# Designing a minibinder against the nuclease of Bacterioplanes sanyensis

This site on the Bacterioplanes sanyensis nuclease poses a mixed chemical problem. Arginine and lysine side chains lie beside aromatic and aliphatic patches and exposed backbone, so a binder must accommodate charge, nonpolar surface and hydrogen-bonding groups together. All structures and binding outcomes here were computed, and none was measured.

Target sequence: MLRLIFSLFIFININAQAQTVNVDRVVRVYDGDTITVDIAQWPAIVGESISVRIRGIDTPEIRGKCEEEKIKARQARDYVADLLSDADQVQLTNIERGKYFRLIADVLFDNQDLATQVLQQQLARPYEGGKRQSWCDTNH

Starting binder, 70 residues in three helices: DDDDEDDDEEEELLRNMLRKAEAVKDLIKNGGDAAVEALFRQRFPIDAQSYDDYAAEIEELKALLAARRQ

Folding the sequences together gives this model.
């Protein structure tokens, strides 16, 4: 009894703060900031086909309001898919609960931060919540 | 914008999120494996509001899916 209580408490604290979890499979890349993954080390009800929102970025929407947004959205999606498919290791860290029963996490691929790479390609903008900036401009 | 593939992908994403959320809610409400339930609740901290607000997110997903089919 007491041993199990202490073990559970230790695991809970470690998992809540800093645990890096391996992604066993990237099931789908929906767009540049949303993916679906399998995490085999978690119970299947939680870890199987769970959606992940990539922390700190906003990418264009696949169903954007203008053609420029739609083109950039596909570019962002394809870029993320290529990075993750080429990676030897994909990991999540700093995991939080998102809306609609998905994760918010930092995504690492071969120890590189995915959000940083997408930002560097100008396929995403920094995002901390709130109102999103338009991806459609009055390009002259 | 006539590309039904983009619409299908968004619908599949919403449906997957709904399926997962419903499965977990049912597990918790129906007295599933207590160790899985306890781990799950601690892994996904509940907001200051109750499980009723959690169920409201499920109803939002259902409404989004229903709106897409019109």

Each step altered the baseline, the best design up to that point. Substitutions always refer to the binder.

## The loop between helices 2 and 3

Step 1 made Pro45Ser, at a loop proline that only grazed target Arg97. The modeled complex suggested that binding was essentially unchanged, and the baseline was retained. The serine held no lasting contact, while binder Asp6 gained salt bridges to target Arg74 and Arg77. The proline ring apparently contributed little.

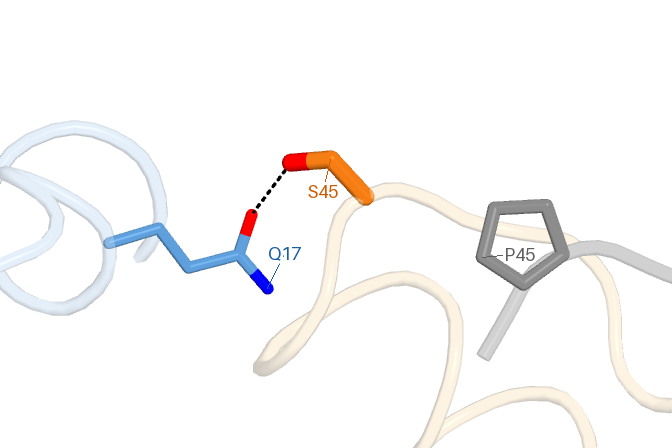
Pro45Ser near target Gln17, with the old binder laid onto the new pose, the old side chain in gray, the new one in orange and target residues in blue. Here and below, any dashes link polar atoms that lie close in one sampled model; the text goes by what most predictions agree on, which may be fewer bonds.

Step 2 combined Leu39Lys, Gln42Thr and Arg43Pro. The helix 2 leucine had rested on target Pro43, whereas the two loop residues had no stable partners. Our calculations indicated that the set favored complex formation, and it became the baseline. Binder Lys39 made no steady contact, but Thr42 packed against target Trp42 and Val46, and the new proline met target Gln19, Trp42 and Ile95. Compact side chains probably suited this largely nonpolar patch better than long polar ones, although no substitution was tested alone.

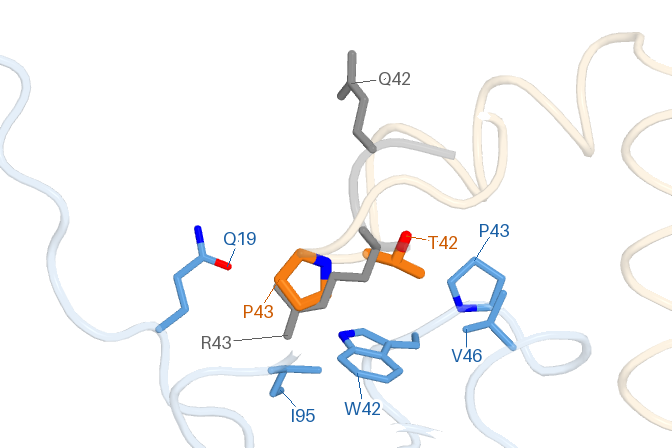
Arg43Pro and Gln42Thr with target Gln19, Trp42, Pro43, Val46 and Ile95, the old binder laid onto the new pose.

## Helix 1 and its neighboring contacts

Step 3 introduced Asp3Glu, Leu27Gly and Glu57Lys. In helix 1, Asp3 had brushed target Lys70 and Leu27 had packed on target Ile45. In helix 3, Glu57 had formed a salt bridge with target Arg97, lain against Lys99 and Tyr100, and hydrogen-bonded to the Tyr100 backbone. Following these substitutions, the binder was predicted to bind far less tightly and was discarded. No reliable pose emerged. Charge reversal beside basic residues and a helix-destabilizing glycine were both plausible causes.

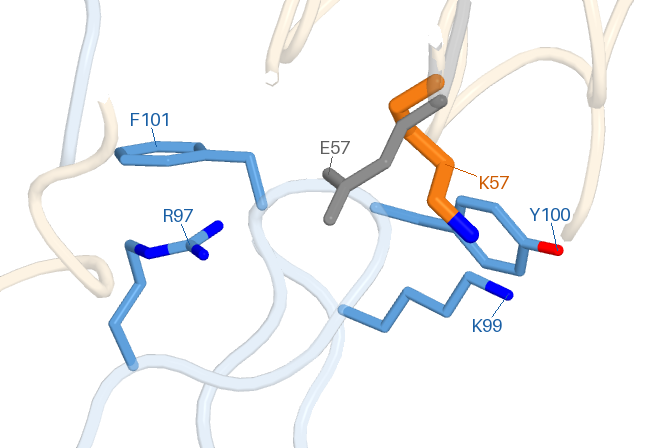
Glu57Lys with target Arg97, Lys99, Tyr100 and Phe101, the variant laid onto the earlier design's pose.

Step 4 made Glu12Tyr, Met17Leu and Tyr54Glu. Glu12 had paired with target Arg28, Met17 had contacted target Ser51 and Tyr100, and Tyr54, in helix 3, had lain on target Phe101. The set weakened predicted binding and was dropped. The new tyrosine packed on Arg28 without a salt bridge, the leucine hardly reached the target, and the glutamate found no partner. Lost charge pairing and looser packing may both have contributed.

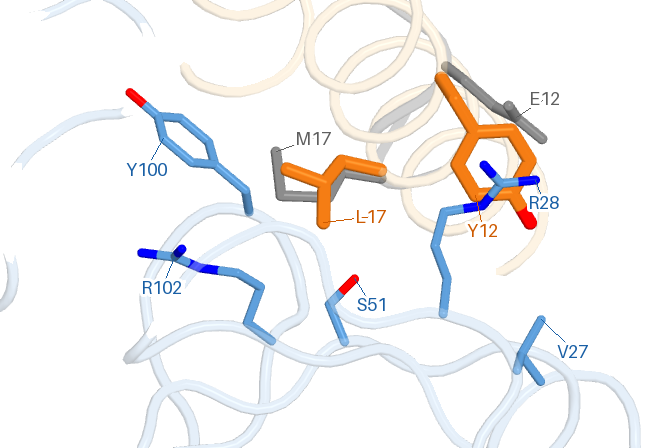
Met17Leu and Glu12Tyr with target Val27, Arg28, Ser51, Tyr100 and Arg102.

Step 5 brought together Glu9Asp, Leu13Ile and Phe44Lys. Glu9 had contacted target Tyr30 and paired with Arg77, Leu13 had covered target Tyr30 and Thr34, and the loop's Phe44 had sat among target Trp42, Ile95, Arg97, Phe101 and Leu103. Applied to the baseline, the changes disfavored binding in the model and were not kept. The pose shifted, the aspartate paired with target Arg28 instead, and the isoleucine lost Thr34. The lysine made no stable contact, probably because its charge was unsuited to a mostly hydrophobic pocket.

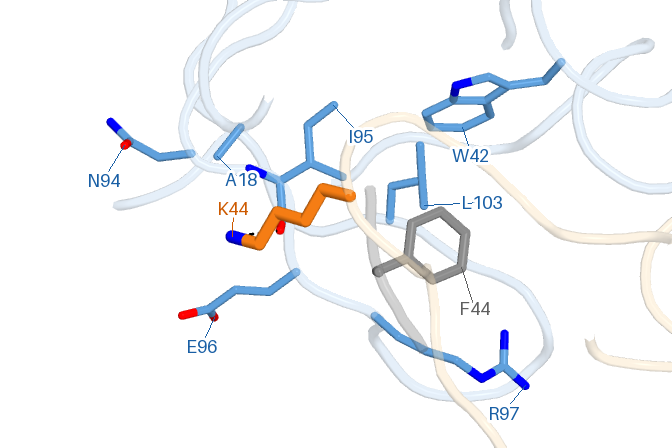
Phe44Lys with target Ala18, Trp42, Asn94, Ile95, Glu96, Arg97 and Leu103.

Step 6 tested Asp7Asn, at a helix 1 aspartate that had packed and formed a salt bridge with target Arg63. Bearing this substitution, the binder was predicted to bind with about the same strength, so the baseline stood. The asparagine still lay against Arg63 and hydrogen-bonded to it, suggesting that a neutral polar group could replace the charge.

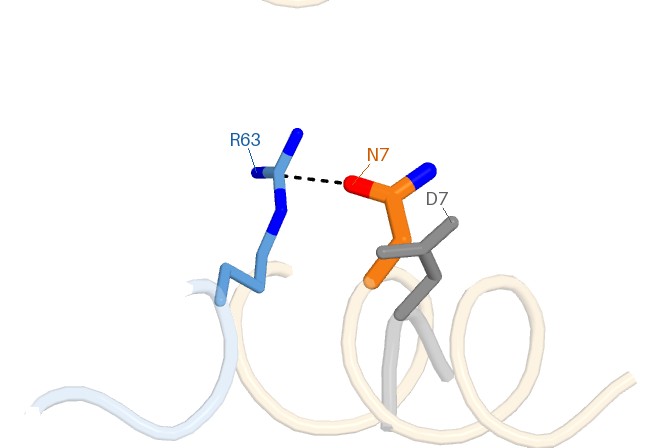
Asp7Asn with target Arg63.

Step 7 made Asp2Gln, where the aspartate had only skimmed target Arg74. The modeled complex suggested no real change in binding, and the variant was not adopted. The glutamine packed on Arg74 and binder Asp3 gained a salt bridge to it, while binder Glu57 lost its bridge to target Arg97. These changes may have offset one another.

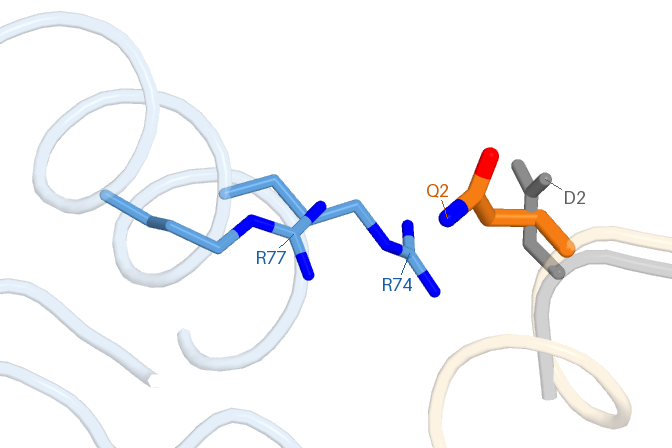
Asp2Gln with target Arg74 and Arg77.

Step 8 combined Asp3Gln, Asn16Tyr and Thr42Met. Asp3 had been at the fringe of target Lys70, Asn16 had hydrogen-bonded to the backbone of target Ser49, and Thr42 had packed on target Trp42 and Val46. Our calculations indicated that the set strongly disfavored complex formation, and it was rejected. The binder could not be placed with confidence. Larger side chains may have crowded two close contacts, but the cause remained unresolved.

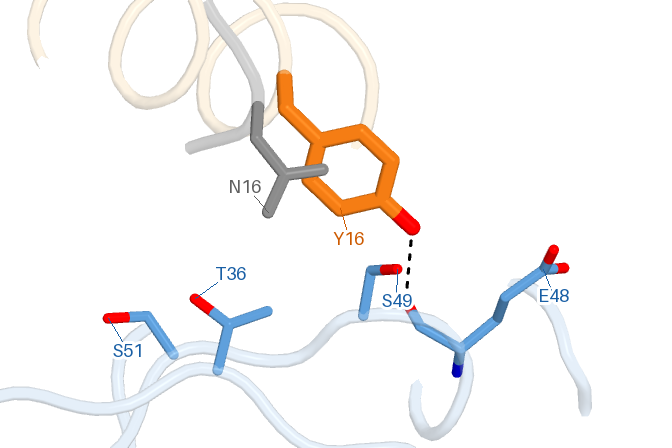
Asn16Tyr with target Thr36, Glu48, Ser49 and Ser51.

## The surface around target Trp42 and Phe101, and its margins

Step 9 introduced Ala21His, Pro43Val and Phe44Leu. Ala21, in helix 1, had scarcely reached target Tyr100 and Phe101, the proline had contacted target Gln19, Trp42 and Ile95, and Phe44 had occupied the adjoining pocket. Following these changes, the binder was expected to bind less tightly and was set aside. The histidine reached both aromatic rings, but the valine kept only Trp42, and the leucine, though touching target Val46, lost Ile95, Arg97 and Phe101. Poorer loop packing was a likely cause.

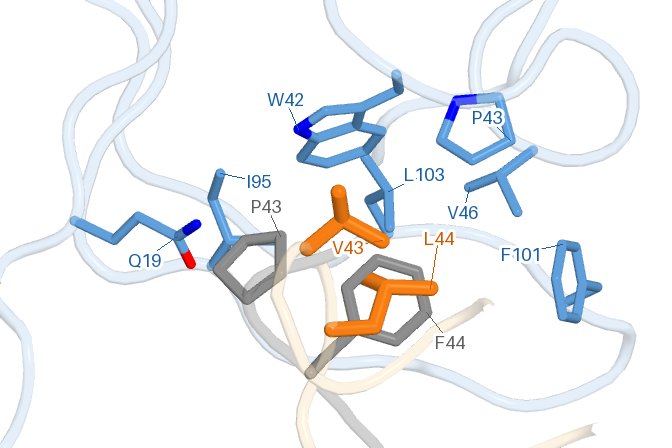
Phe44Leu and Pro43Val with target Gln19, Trp42, Pro43, Val46, Ile95, Phe101 and Leu103.

Step 10 made Tyr54Asp, replacing the helix 3 ring that lay on target Phe101. The substitution left predicted binding about unchanged and was not carried forward. The aspartate formed a salt bridge with target Arg97, while binder Glu57 lost its own. The ring thus seemed dispensable, at least when its replacement found a charged partner.

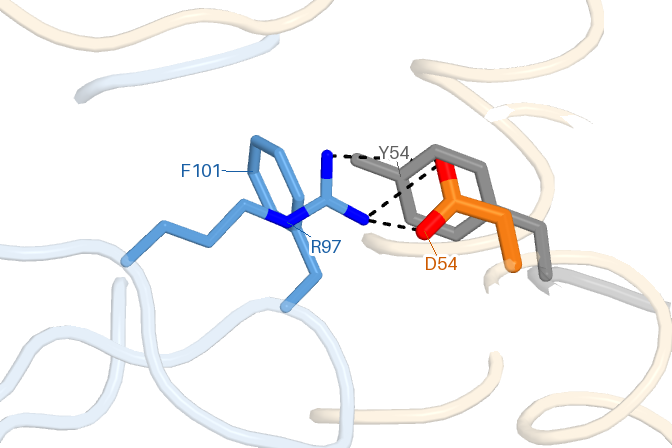
Tyr54Asp with target Arg97 and Phe101.

Step 11 tested Glu9Ile, at the glutamate that contacted target Tyr30 and paired with Arg77. Applied to the baseline, it was computed to be roughly binding-neutral, and the glutamate stayed. The isoleucine packed against target Arg28 and Tyr30, which may have compensated for the missing salt bridge.

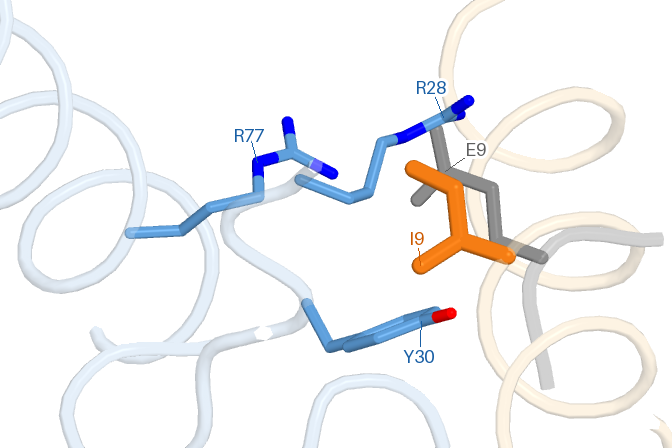
Glu9Ile with target Arg28, Tyr30 and Arg77.

Step 12 made Phe44Trp, in the pocket lined by target Trp42, Ile95, Arg97, Phe101 and Leu103. Bearing the larger ring, the binder was predicted to bind less strongly and was not kept. The tryptophan exchanged Trp42 and Ile95 for target Val46 and Arg102. Elsewhere, binder Leu13 left target Thr34, and binder Arg41 lost its hydrogen bond to the target Gln41 backbone. This isolated change suggested that the pocket selected for shape as well as hydrophobicity.

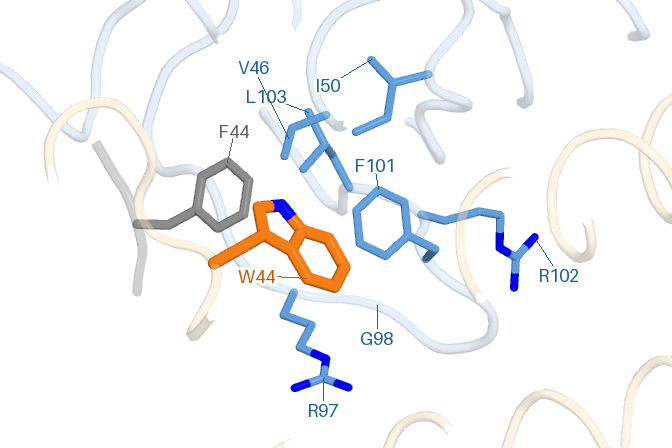
Phe44Trp with target Val46, Ile50, Arg97, Gly98, Phe101, Arg102 and Leu103, the old binder laid onto the new pose.

Step 13 combined Ala21His, Glu37Asp and Phe44Leu. Ala21 had made marginal contact with target Tyr100 and Phe101, Glu37 in helix 2 had grazed target Pro43, and Phe44 had filled its pocket. The modeled complex suggested looser binding, so the baseline remained. The histidine again reached both rings, the aspartate had no steady partner, and the leucine again lost Ile95, Arg97 and Phe101. Since the binder's Pro43 was intact this time, an underfilled pocket was a plausible explanation, though the histidine could not be excluded.

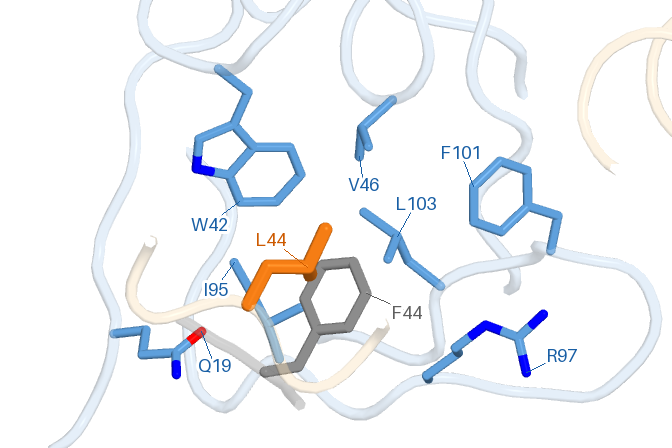
Phe44Leu with target Gln19, Trp42, Val46, Ile95, Arg97, Phe101 and Leu103.

Step 14 introduced Lys20Tyr, Arg41Pro and Thr42Ile. Lys20, in helix 1, had hydrogen-bonded to the backbone of target Ala44, Ile45, Val46 and Glu48 and packed on Val46 and Phe101. Arg41 had engaged the target Gln41 backbone and Pro43, and Thr42 had contacted target Trp42 and Val46. Our calculations indicated that the set disfavored complex formation, and it was dropped. The tyrosine packed on target Ile45, Val46 and Ile50 without the hydrogen bonds, while the other new residues largely disengaged. An aromatic ring probably could not replace an ammonium group among backbone carbonyls, although the loop changes may have shared the cost.

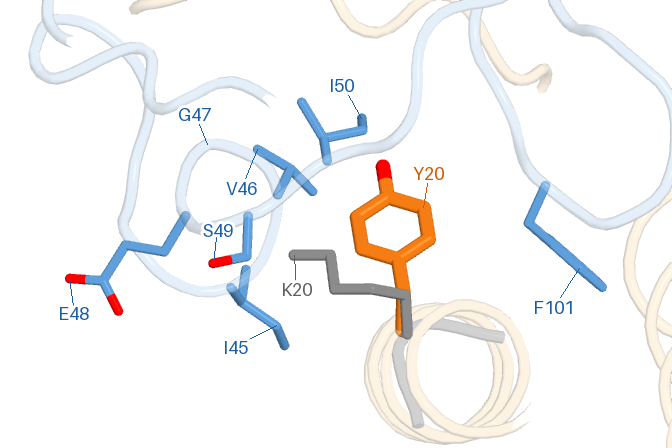
Lys20Tyr with target Ile45, Val46, Gly47, Glu48, Ser49, Ile50 and Phe101.

Step 15 made Pro45Glu, at the proline bordering target Arg97. Following this substitution, the binder was predicted to bind about as tightly as the baseline, which was retained. Like serine earlier, the glutamate made no lasting contact, consistent with a tolerant, exposed position.

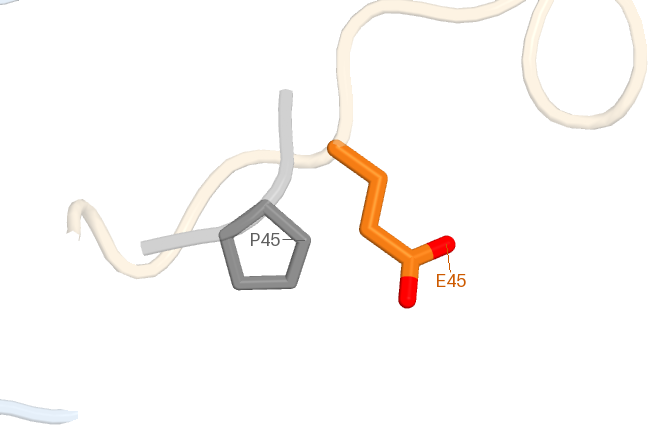
Pro45Glu, with the old binder laid onto the new pose and no target residue close enough to be drawn.

Step 16 combined Glu9Tyr, Pro43Val and Ile46Trp. Glu9 had engaged target Tyr30 and Arg77, the proline had contacted target Gln19, Trp42 and Ile95, and the loop's Ile46 had packed on target Phe101. The set weakened computed binding and was discarded. The tyrosine lay against target Arg28 and Arg77, the valine traded Gln19 and Ile95 for target Pro43 and Val46, and the tryptophan found no stable contact. Because position 9 had tolerated losing its charge, the loop changes were the likelier cause.

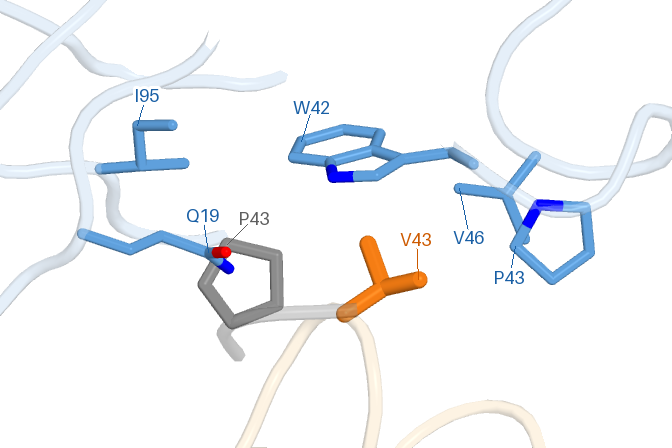
Pro43Val with target Gln19, Trp42, Pro43, Val46 and Ile95.

Step 17 tested Ala21Leu, at the alanine that fell just short of packing on target Tyr100 and Phe101. Applied to the baseline, it strongly favored predicted binding, and the variant became the new baseline. The leucine packed against both rings, and binder Lys20 and Phe44 both gained contact with target Ile50. It probably filled a hydrophobic gap. Histidine had reached the same rings, but it is more polar and had always been accompanied by Phe44Leu.

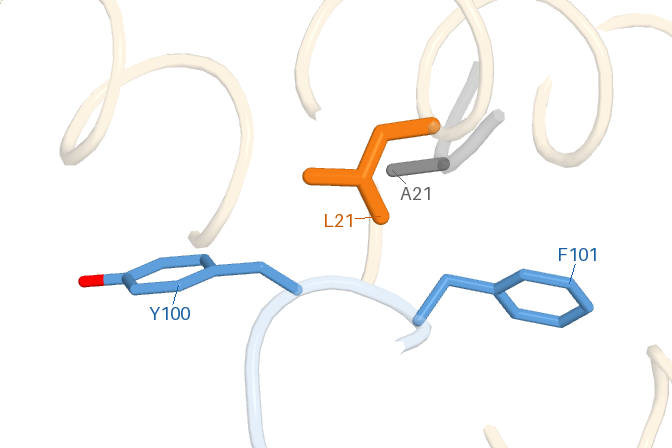
Ala21Leu with target Tyr100 and Phe101.

## Contacts along helix 1 and the loop

Step 18 introduced Asp2Glu, Leu13Met and Met17Gln. Asp2 had brushed target Arg74, Leu13 had covered target Tyr30 and Thr34, and Met17 had packed on target Ser51. Bearing these substitutions, the binder was predicted to bind far less strongly and was rejected. The glutamate paired with Arg74 and the glutamine hydrogen-bonded to Ser51, but the new methionine lost Thr34, and binder Phe44 left target Ile50. Reduced nonpolar packing may have mattered, though the contacts did not fully explain so large a decline.

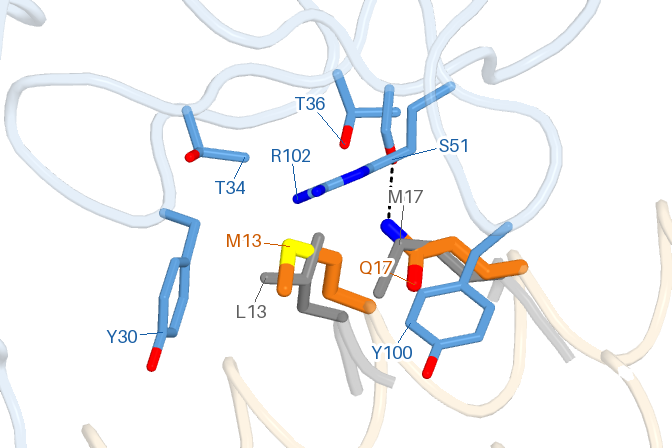
Leu13Met and Met17Gln with target Tyr30, Thr34, Thr36, Ser51, Tyr100 and Arg102.

Step 19 combined Asp7Leu, Arg41Gln and Phe44Met. Asp7 had paired with target Arg63, Arg41 had rested on target Pro43, and Phe44 had contacted target Trp42, Val46, Ile50, Arg97, Phe101 and Leu103. The modeled complex suggested that the set loosened binding, and it was not adopted. The leucine packed on Arg63 without a polar bond, the glutamine kept Pro43, and the methionine lost Trp42, Val46 and Ile50. A flexible chain probably filled the pocket less well than a ring, although the lost salt bridge may also have counted.

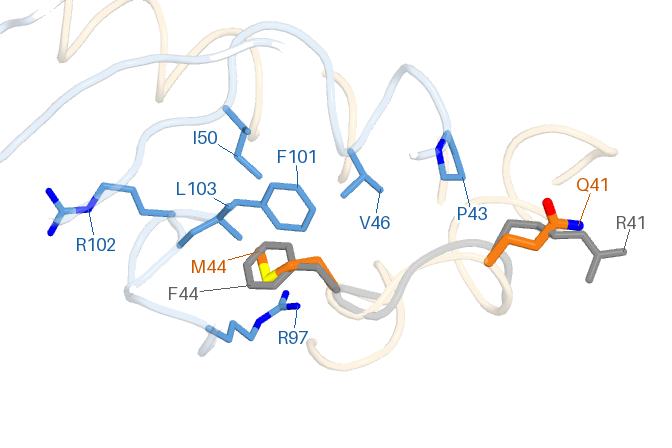
Phe44Met and Arg41Gln with target Pro43, Val46, Ile50, Arg97, Phe101, Arg102 and Leu103.

## The final design and what the site favored

The best design came from step 17 and carried Ala21Leu, Leu39Lys, Gln42Thr and Arg43Pro. It was predicted to bind far better than the starting binder, with a confidently modeled interface.

Final sequence: DDDDEDDDEEEELLRNMLRKLEAVKDLIKNGGDAAVEAKFRTPFPIDAQSYDDYAAEIEELKALLAARRQ

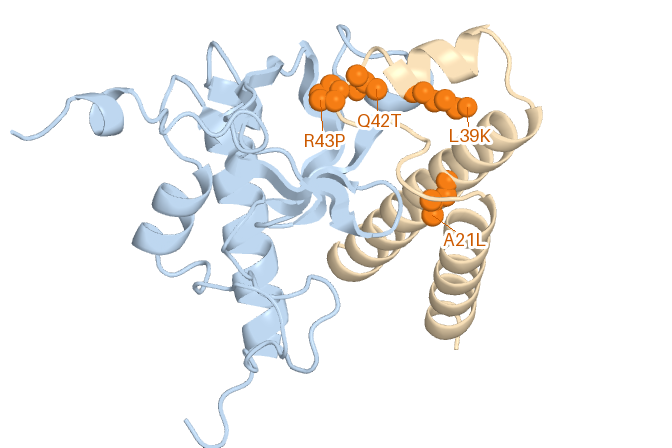
The whole final complex, with the target in pale blue, the binder in pale orange and the side chains that differ from the start as orange spheres.

The predictions favored a closely fitted hydrophobic center. The clearest preferences were leucine at binder position 21, against target Tyr100 and Phe101, and phenylalanine at 44, in the pocket between target Trp42 and Phe101. Compact threonine and proline at binder positions 42 and 43 were favored beside target Trp42, as part of a joint change.

Evidence from combined substitutions also supported keeping the binder's Lys20 and Asn16 for hydrogen bonds to the target backbone, and its Leu13, Met17, Leu27 and Ile46 for packing. Acidic residues in helices 1 and 3 complemented the target's basic rim, but binder positions 2, 7 and 9 each tolerated an uncharged replacement, and positions 45 and 54 were also permissive.

The predictions argued against smaller, larger or charged replacements for binder Phe44 and, less directly, against bulky rings at binder positions 16, 20 and 46 or a positive charge at 57. Added polar contacts at the rim brought no clear predicted gain, whereas better-fitting packing accompanied both improvements.